A lone lysine stands among the uncharged, largely hydrophobic strand residues of this site on human Mucin-6 (MUC6), and loops bearing acidic side chains lie nearby. The starting design, a helical minibinder of 89 residues, laid its first helix across those strands. All structures and binding outcomes described here were computed, not measured.

Target sequence: GHCSLEGGSFVTTFDARPYRFHGTCTYILLQSPQLPEDGALMAVYDKSGVSHSETSLVAVVYLSRQDKIVISQDEVVTNNGEAKWLPYKTRNITVFRQTSTHLQMATSFGLELVVQLRPIFQAYVTVGPQFRGQTRGLCGNFNGDTTDDFTTSMGIAEGTASLFVDSWRAGNCPAALERETDPCS

Starting binder sequence: DTLRKLARVLYWLAVVLMWEAERAFEAGNFEEAFRLAEEAGELIEYAIKFAEEAIKEGDTDPETEELLKEAEKLAKEVERFIAKVAEEL

Predicted complex (target, then binder):
Amino acid sequence: GHCSLEGGSFVTTFDARPYRFHGTCTYILLQSPQLPEDGALMAVYDKSGVSHSETSLVAVVYLSRQDKIVISQDEVVTNNGEAKWLPYKTRNITVFRQTSTHLQMATSFGLELVVQLRPIFQAYVTVGPQFRGQTRGLCGNFNGDTTDDFTTSMGIAEGTASLFVDSWRAGNCPAALERETDPCS
Amino acid sequence: DTLRKLARVLYWLAVVLMWEAERAFEAGNFEEAFRLAEEAGELIEYAIKFAEEAIKEGDTDPETEELLKEAEKLAKEVERFIAKVAEEL
């Protein structure tokens, strides 16, 4: 299964359902019982232009009980808050520079992440077949049916991307200066 | 600027850890909630230190001051959360 985070805020789910959203928050891309240690993949979005409606990916986070990996658009890679140089390896995870413009996080549990650093920060999530029907988050449920890919964190299938995306916010989006708002829904 | 960039990553991670700590608290896992919140607090203190150091070294980017303000606000929220969790331990 393949999920992509491209351009400003374009997403294509594991079931190939495309959508766009605008938000400045951290969102859950993927949760699954197939990820060890309560693992989750998350995406951080921020403003990308003069318009408040223009947002883009600025970081990808893999969070589990053992590893808390951040890969930022500025090529900063950390685990558990400590900067790491590449290649970086744990028991189950390897992060390395795939090309001059791409980083890759490979895992032993069927998750692969490729991050394009330039010209635009983008992410590509690949999961093995064991994840079929067992995912939730912005990448959808991977059940082969696009009609319920917009399933919220409460288990409700929505017809619009905005309600679906809003339900997957992870964190108190910063109550920043008045020009920054909670993510759109 | 390297200091601002690292501070921002540490801040983002602290936000995520606090989200996890709140989820653990809601699930009744108070020891885990406490541990995650303490870790978030440590990351926030480093983020503040690096943002302040960037400003001291001449970083005039308004994003750095905004990050410092947000990190200081989050630090206070973490302190209040830790106190709340400690009542359950």
């Amino acid at each position: 299964g393949h999920c992509s985070l491209e351009g400003g805020s374009f997403v294509t789910t594991f079931d190939a359902r495309p959508y766009r959203f605008h938000g400045t928050c951290t969102y859950i891309l993927l949760q699954s019982p197939q990820l060890p240690e309560d693992g989750a993949l998350m995406a951080v979005y921020d403003k990308s232009g003069v318009s408040h409606s223009e947002t883009s990916l600025v970081a990808v986070v893999y969070l589990s009980r053992q590893d808390k990996i951040v890969i930022s658009q500025d090529e900063v890679v950390t685990n558990n808050g400590e900067a790491k140089w590449l290649p970086y390896k744990t028991r189950n995870i390897t992060v390395f520079r795939q090309t001059s413009t791409h980083l890759q996080m490979a895992t032993s549990f069927g998750l692969e992440l490729v991050v394009q650093l330039r010209p635009i920060f983008q992410a590509y999530v690949t999961v093995g077949p064991q994840f079929r029907g067992q995912t939730r988050g912005l990448c959808g449920n991977f059940n082969g049916d696009t009609t319920d890919d917009f399933t919220t964190s409460m288990g409700i299938a929505e017809g619009t991307a905005s309600l679906f995306v809003d339900s997957w916010r992870a964190g108190n989006c910063p109550a920043a200066l008045e020009r920054e708002t909670d993510p759109c829904s | 600027d390297t200091l601002r960039k690292l501070a921002r990553v540490l801040y983002w991670l602290a936000v995520v850890l606090m989200w996890e700590a709140e989820r653990a608290f809601e699930a009744g896992n108070f020891e885990e909630a406490f541990r995650l919140a303490e870790e978030a607090g440590e990351l926030i203190e480093y983020a503040i230190k690096f943002a302040e150091e960037a400003i001291k070294e001449g970083d005039t980017d308004p994003e750095t001051e905004e990050l410092l303000k947000e990190a200081e606000k989050l630090a206070k929220e973490v302190e209040r959360f830790i106190a709340k969790v400690a009542e359950e331990l």

The first round changed binder tryptophan 19 to phenylalanine and phenylalanine 50 to leucine. Predicted binding was far better than that of the starting design. In helix 1, Trp19 had rested against target Ile28, Ala170 and Gly171, and the smaller ring kept Ile28 and Ala170. Position 50, in helix 2, made no lasting target contact either way, so the contacts did not explain the gain. This variant became the parent sequence, the base for further mutations.

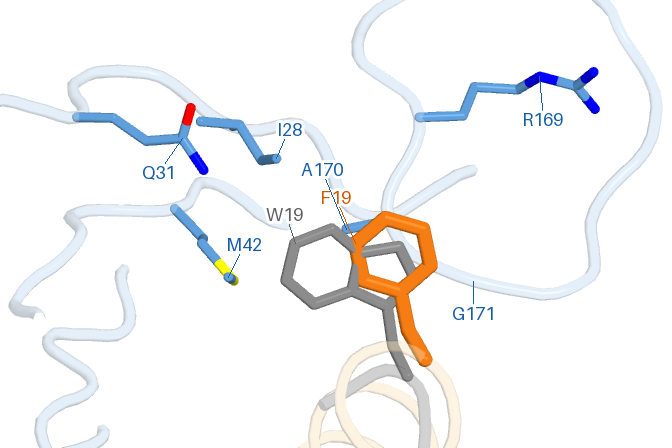
Tryptophan 19 to phenylalanine, with the old side chain gray, the new one orange, and target residues including Ile28, Ala170 and Gly171 blue. In every panel, a dashed line is a polar contact in that particular model; a bond that most other predictions lack is treated as absent in the text.

In round two, introducing phenylalanine 19 to tryptophan with tyrosine 46 to phenylalanine slightly lowered predicted affinity. The restored indole met target Ala170 and Gly171 but missed Ile28, while binder position 46, in helix 2, lost a faint contact with target Gly81. Either change could have been responsible, and neither was kept.

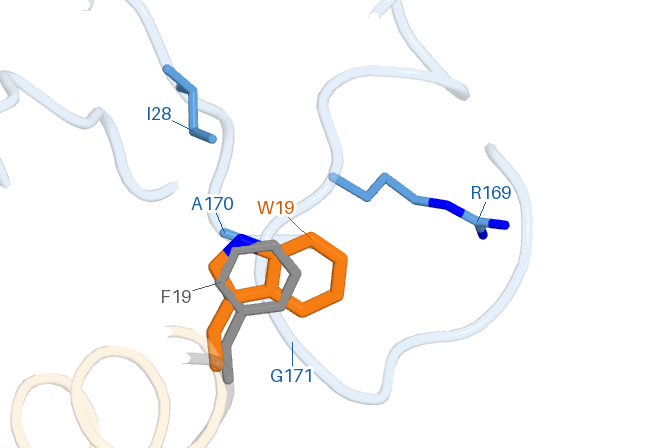
Phenylalanine 19 to tryptophan beside target Ile28, Arg169, Ala170 and Gly171.

Carrying threonine 2 to arginine, valine 15 to serine and phenylalanine 19 to tryptophan, all in helix 1, the binder of round three was severely impaired in modelled binding. Yet it gained polar contacts: Arg2 formed a salt bridge with target Glu75, and Ser15 and Trp19 hydrogen-bonded to the target backbone at Asn172 and Arg169, respectively. Meanwhile binder Val9 traded target Val76 and Thr78 for Val77, and binder Leu13 left target Lys68. The new bonds may not have repaid this disturbed packing, and the parent sequence stayed.

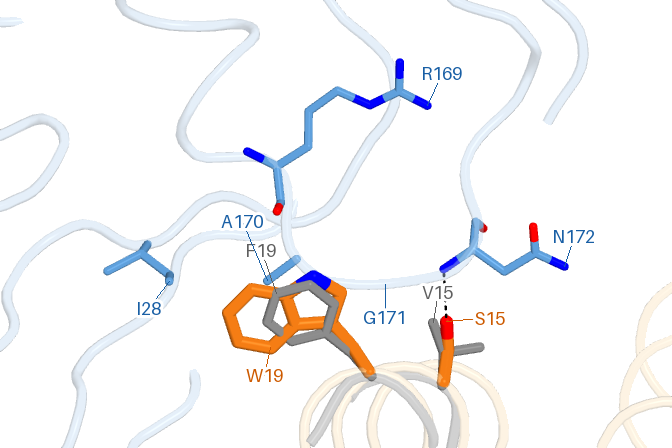
Phenylalanine 19 to tryptophan and valine 15 to serine, with target Ile28 and the loop from Arg169 to Asn172.

In round four, incorporating valine 15 to isoleucine and phenylalanine 19 to tryptophan was predicted to boost affinity slightly. Val15 had grazed target Ala170 and Gly171, whereas Ile15 grazed Gly171 and Asn172. This time Trp19 reached target Gly171 while keeping Ile28 and Ala170. A broad ring can lie close to a loop of such small residues, which may have helped. Both mutations entered the parent sequence.

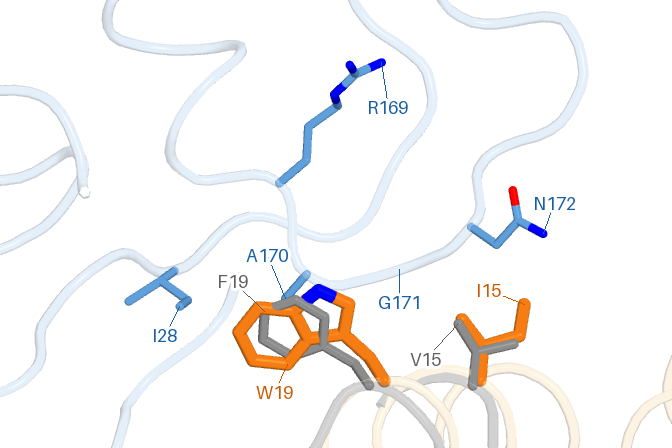
Phenylalanine 19 to tryptophan and valine 15 to isoleucine near target Ile28, Ala170, Gly171 and Asn172.

With isoleucine 15 to valine and arginine 23 to lysine swapped in for round five, the binder was expected to bind much like the parent sequence, which was retained. Val15 still brushed target Gly171, and position 23, further along helix 1, had no stable contact before or after. This variant differed from the starting design only by Lys23 and Leu50, which suggested that Leu50 lay behind the first round's gain, perhaps through the binder's own packing.

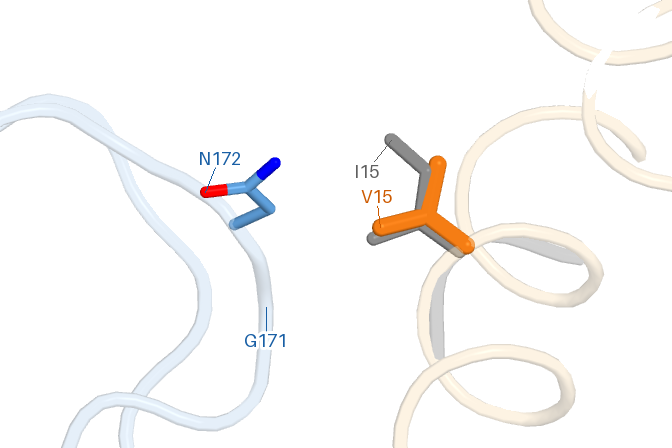
Isoleucine 15 to valine beside target Gly171 and Asn172.

In round six, predicted binding after tryptophan 19 to methionine was far worse than that of the parent sequence. Trp19 had covered target Ile28, Ala170 and Gly171, but the methionine variant could not be placed reliably on the target and was dropped. Since phenylalanine and tryptophan had both served here, this patch appeared to prefer a flat aromatic ring to a flexible chain.

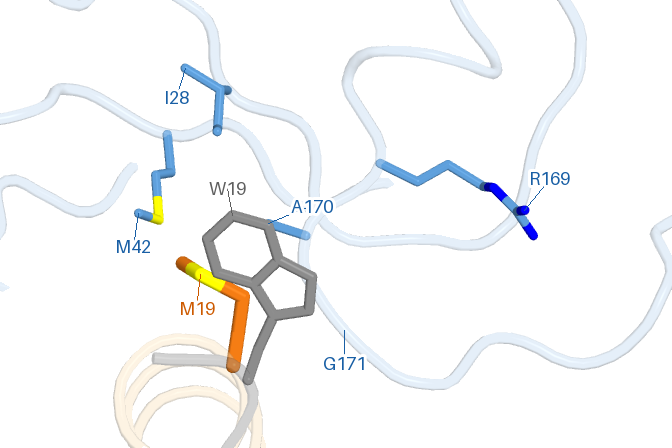
Tryptophan 19 to methionine among target Ile28, Met42, Ala170 and Gly171.

Introducing leucine 6 to phenylalanine and isoleucine 15 to valine in round seven kept computed affinity about level. Leu6, early in helix 1, had only skimmed target Val76, Thr78 and Ala83, while Phe6 settled against Thr78 and Ala83. Binder Trp19 also gained target Met42, but binder Glu39 lost a salt bridge to target Lys68. The extra packing brought no net benefit, and the parent sequence stood.

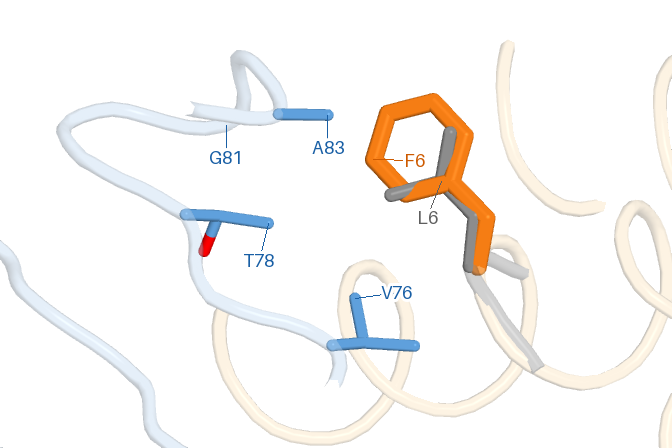
Leucine 6 to phenylalanine near target Val76, Thr78, Gly81 and Ala83.

Carrying valine 9 to threonine and isoleucine 15 to valine, the binder of round eight was greatly impaired in predicted binding. Thr9, in helix 1, met target Val70, Val76 and Thr78 just as valine had, and Val15 made no lasting contact. Val15 had been tolerated in rounds five and seven, making Thr9 the likelier cause. Threonine has valine's shape but replaces a methyl with a hydroxyl, which is costly to bury against hydrophobic neighbours. Neither mutation was kept.

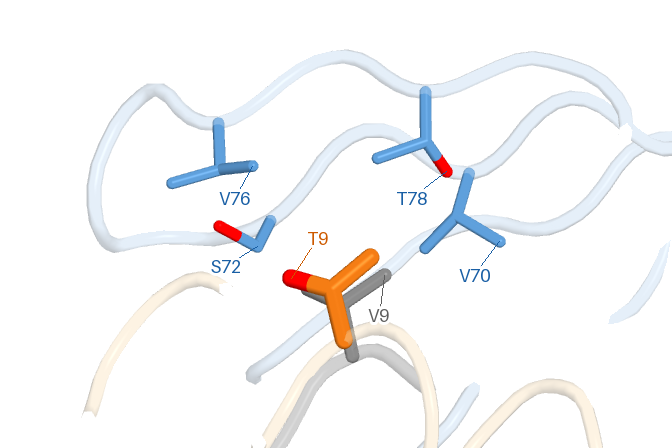
Valine 9 to threonine facing target Val70, Ser72, Val76 and Thr78.

In round nine, incorporating glutamate 42 to lysine, tyrosine 46 to arginine and glutamate 70 to lysine gave a slight boost in predicted affinity. Where Tyr46 had hardly reached target Gly81, Arg46 hydrogen-bonded to its backbone and formed a salt bridge with target Glu82. Positions 42 and 70, in helices 2 and 3, remained without stable contacts. Elsewhere, binder Arg8 paired with target Asp74 and Trp19 gained Met42, while binder Val16 and Glu39 lost target Thr26 and Lys68, respectively. Arg46 offered the most direct explanation, although it was not tested alone. All three mutations joined the parent sequence.

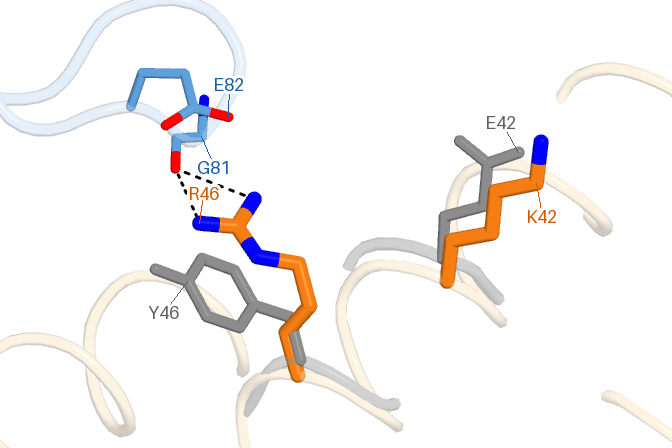
Tyrosine 46 to arginine and glutamate 42 to lysine, with target Gly81 and Glu82.

Round ten swapped leucine 6 to histidine, and the binder ended up weaker in the prediction. Leu6 had lightly touched target Val76 and Thr78; His6 instead hydrogen-bonded to the backbone of Gly81 and leaned on Ala83. Binder Ile15 and Val16 gained packing, but Trp19 lost target Ile28 and Met42, and binder Glu20 lost target Leu63. The polar ring may have shifted the helix at the expense of its aromatic anchor, and it was not kept.

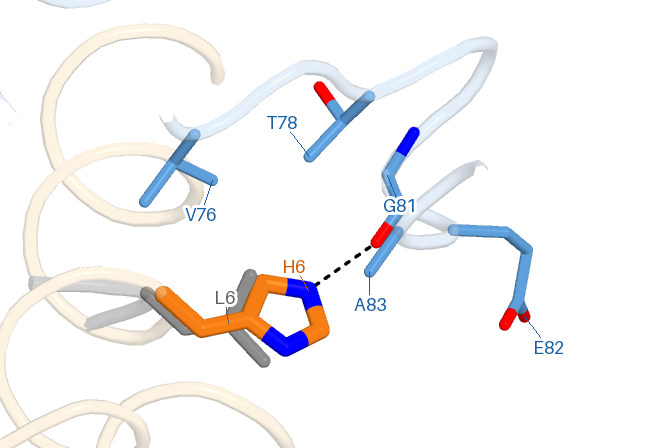
Leucine 6 to histidine near target Val76, Thr78, Gly81 and Ala83.

In round eleven, modelled binding after arginine 8 to lysine and methionine 18 to leucine, both in helix 1, was on par with that of the parent sequence. Lys8 preserved the salt bridge to target Asp74, and neither side chain at position 18 engaged the target. Binder Lys70 paired with target Glu178, but binder Glu63 approached the like charge of target Asp46, and packing against target Leu63 and Lys68 thinned. These shifts may have cancelled out, and the parent sequence remained.

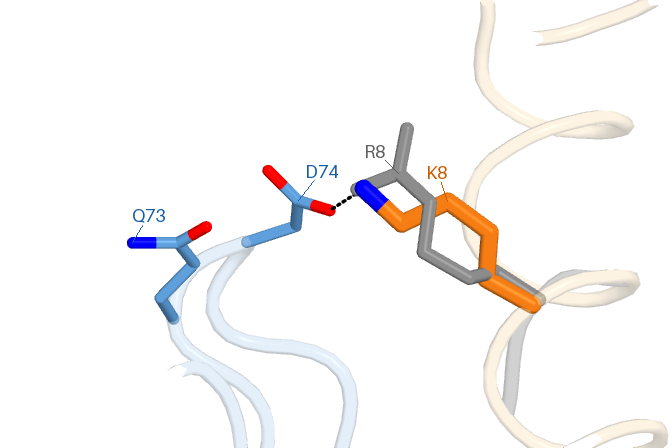
Arginine 8 to lysine beside target Gln73 and Asp74.

Introducing arginine 8 to lysine, arginine 35 to glutamate and glutamate 63 to glutamine in round twelve left predicted affinity about the same. Lys8 again paired with target Asp74. Binder positions 35 and 63, in helices 2 and 3, had no persistent target contact, which probably explained why their charges mattered little. The mutations were set aside.

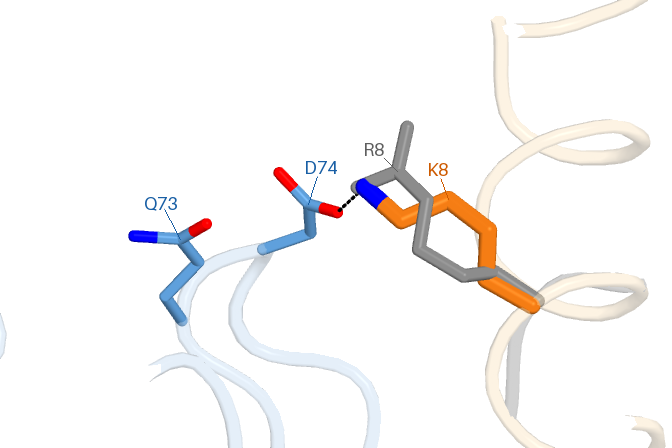
Arginine 8 to lysine, with the target loop residues Gln73 and Asp74.

Carrying threonine 2 to arginine and arginine 8 to lysine, the binder of round thirteen was essentially unchanged in computed binding, and it was not adopted. Lys8 held target Asp74, Arg2 found no regular partner, and binder Glu77 gained a hydrogen bond to target Asn172. With Arg2 tolerated here and Trp19 already in the parent sequence, Ser15 became the likeliest source of the loss in round three.

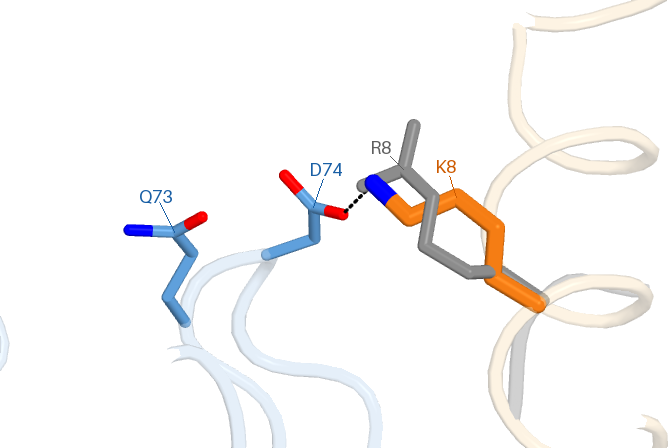
Arginine 8 to lysine next to target Gln73 and Asp74.

In round fourteen, incorporating threonine 2 to arginine, leucine 6 to isoleucine and arginine 8 to lysine did not appreciably alter expected affinity. Ile6 sat more firmly against target Val76 than leucine had, Arg2 brushed target Glu75, Val76 and Ala83, and Lys8 kept its salt bridge. Packing returned at target Thr26 and Lys68, but binder Arg35 neared that lysine's like charge, Trp19 lost target Met42, and Arg46 lost its bridge to target Glu82. Gains and losses seemed to balance, and the parent sequence was kept.

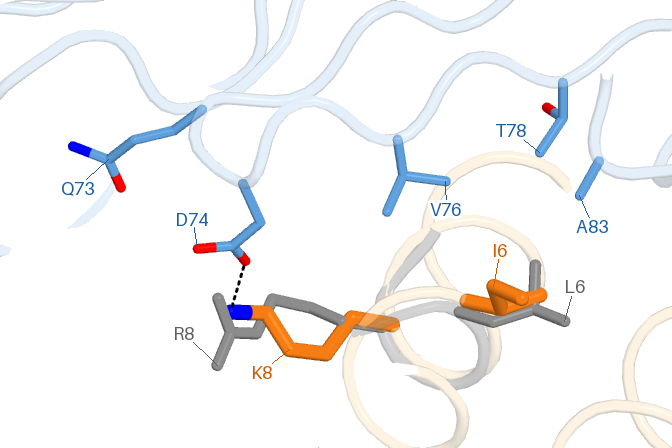
Arginine 8 to lysine and leucine 6 to isoleucine, with target Asp74, Val76, Thr78 and Ala83.

The best design overall came from round nine. It differed from the start by Ile15, Lys42, Arg46, Leu50 and Lys70, and it was predicted to bind far better, through a confidently modelled interface.

Final binder sequence: DTLRKLARVLYWLAIVLMWEAERAFEAGNFEEAFRLAEEAGKLIERAIKLAEEAIKEGDTDPETEELLKKAEKLAKEVERFIAKVAEEL

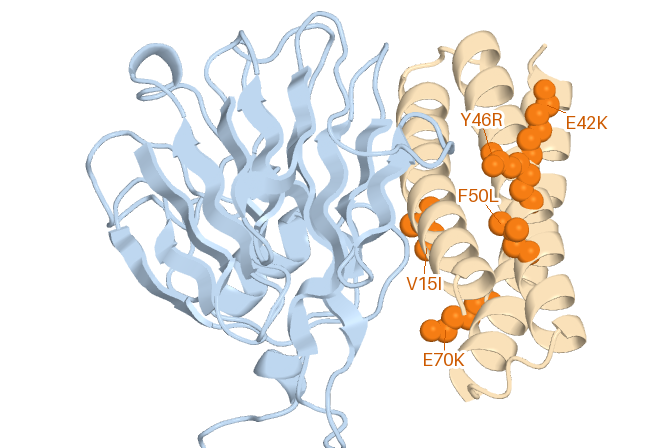
The whole final complex, with the target pale blue, the binder pale orange and the side chains that differ from the start as orange spheres.

Against MUC6, the predictions favored a helix with a hydrophobic face: binder Val9 on target Val70, Val76 and Thr78; Trp12 on Val44, Val58 and Ala59; Val16 on Met42 and Leu63; and Leu13 and Leu17 along Lys68. Of these, only Val9 was varied. They also favored an aromatic ring at binder position 19 against target Ile28 and Ala170, nonpolar side chains at positions 6 and 15, and probably leucine at position 50, outside the interface. Positive charges suited the acidic loops, with arginine or lysine at binder position 8 for target Asp74 and arginine at position 46 for target Gly81 and Glu82. The changes to avoid appeared to be methionine at position 19 and polar side chains at positions 6, 9 and 15, even where they added a hydrogen bond.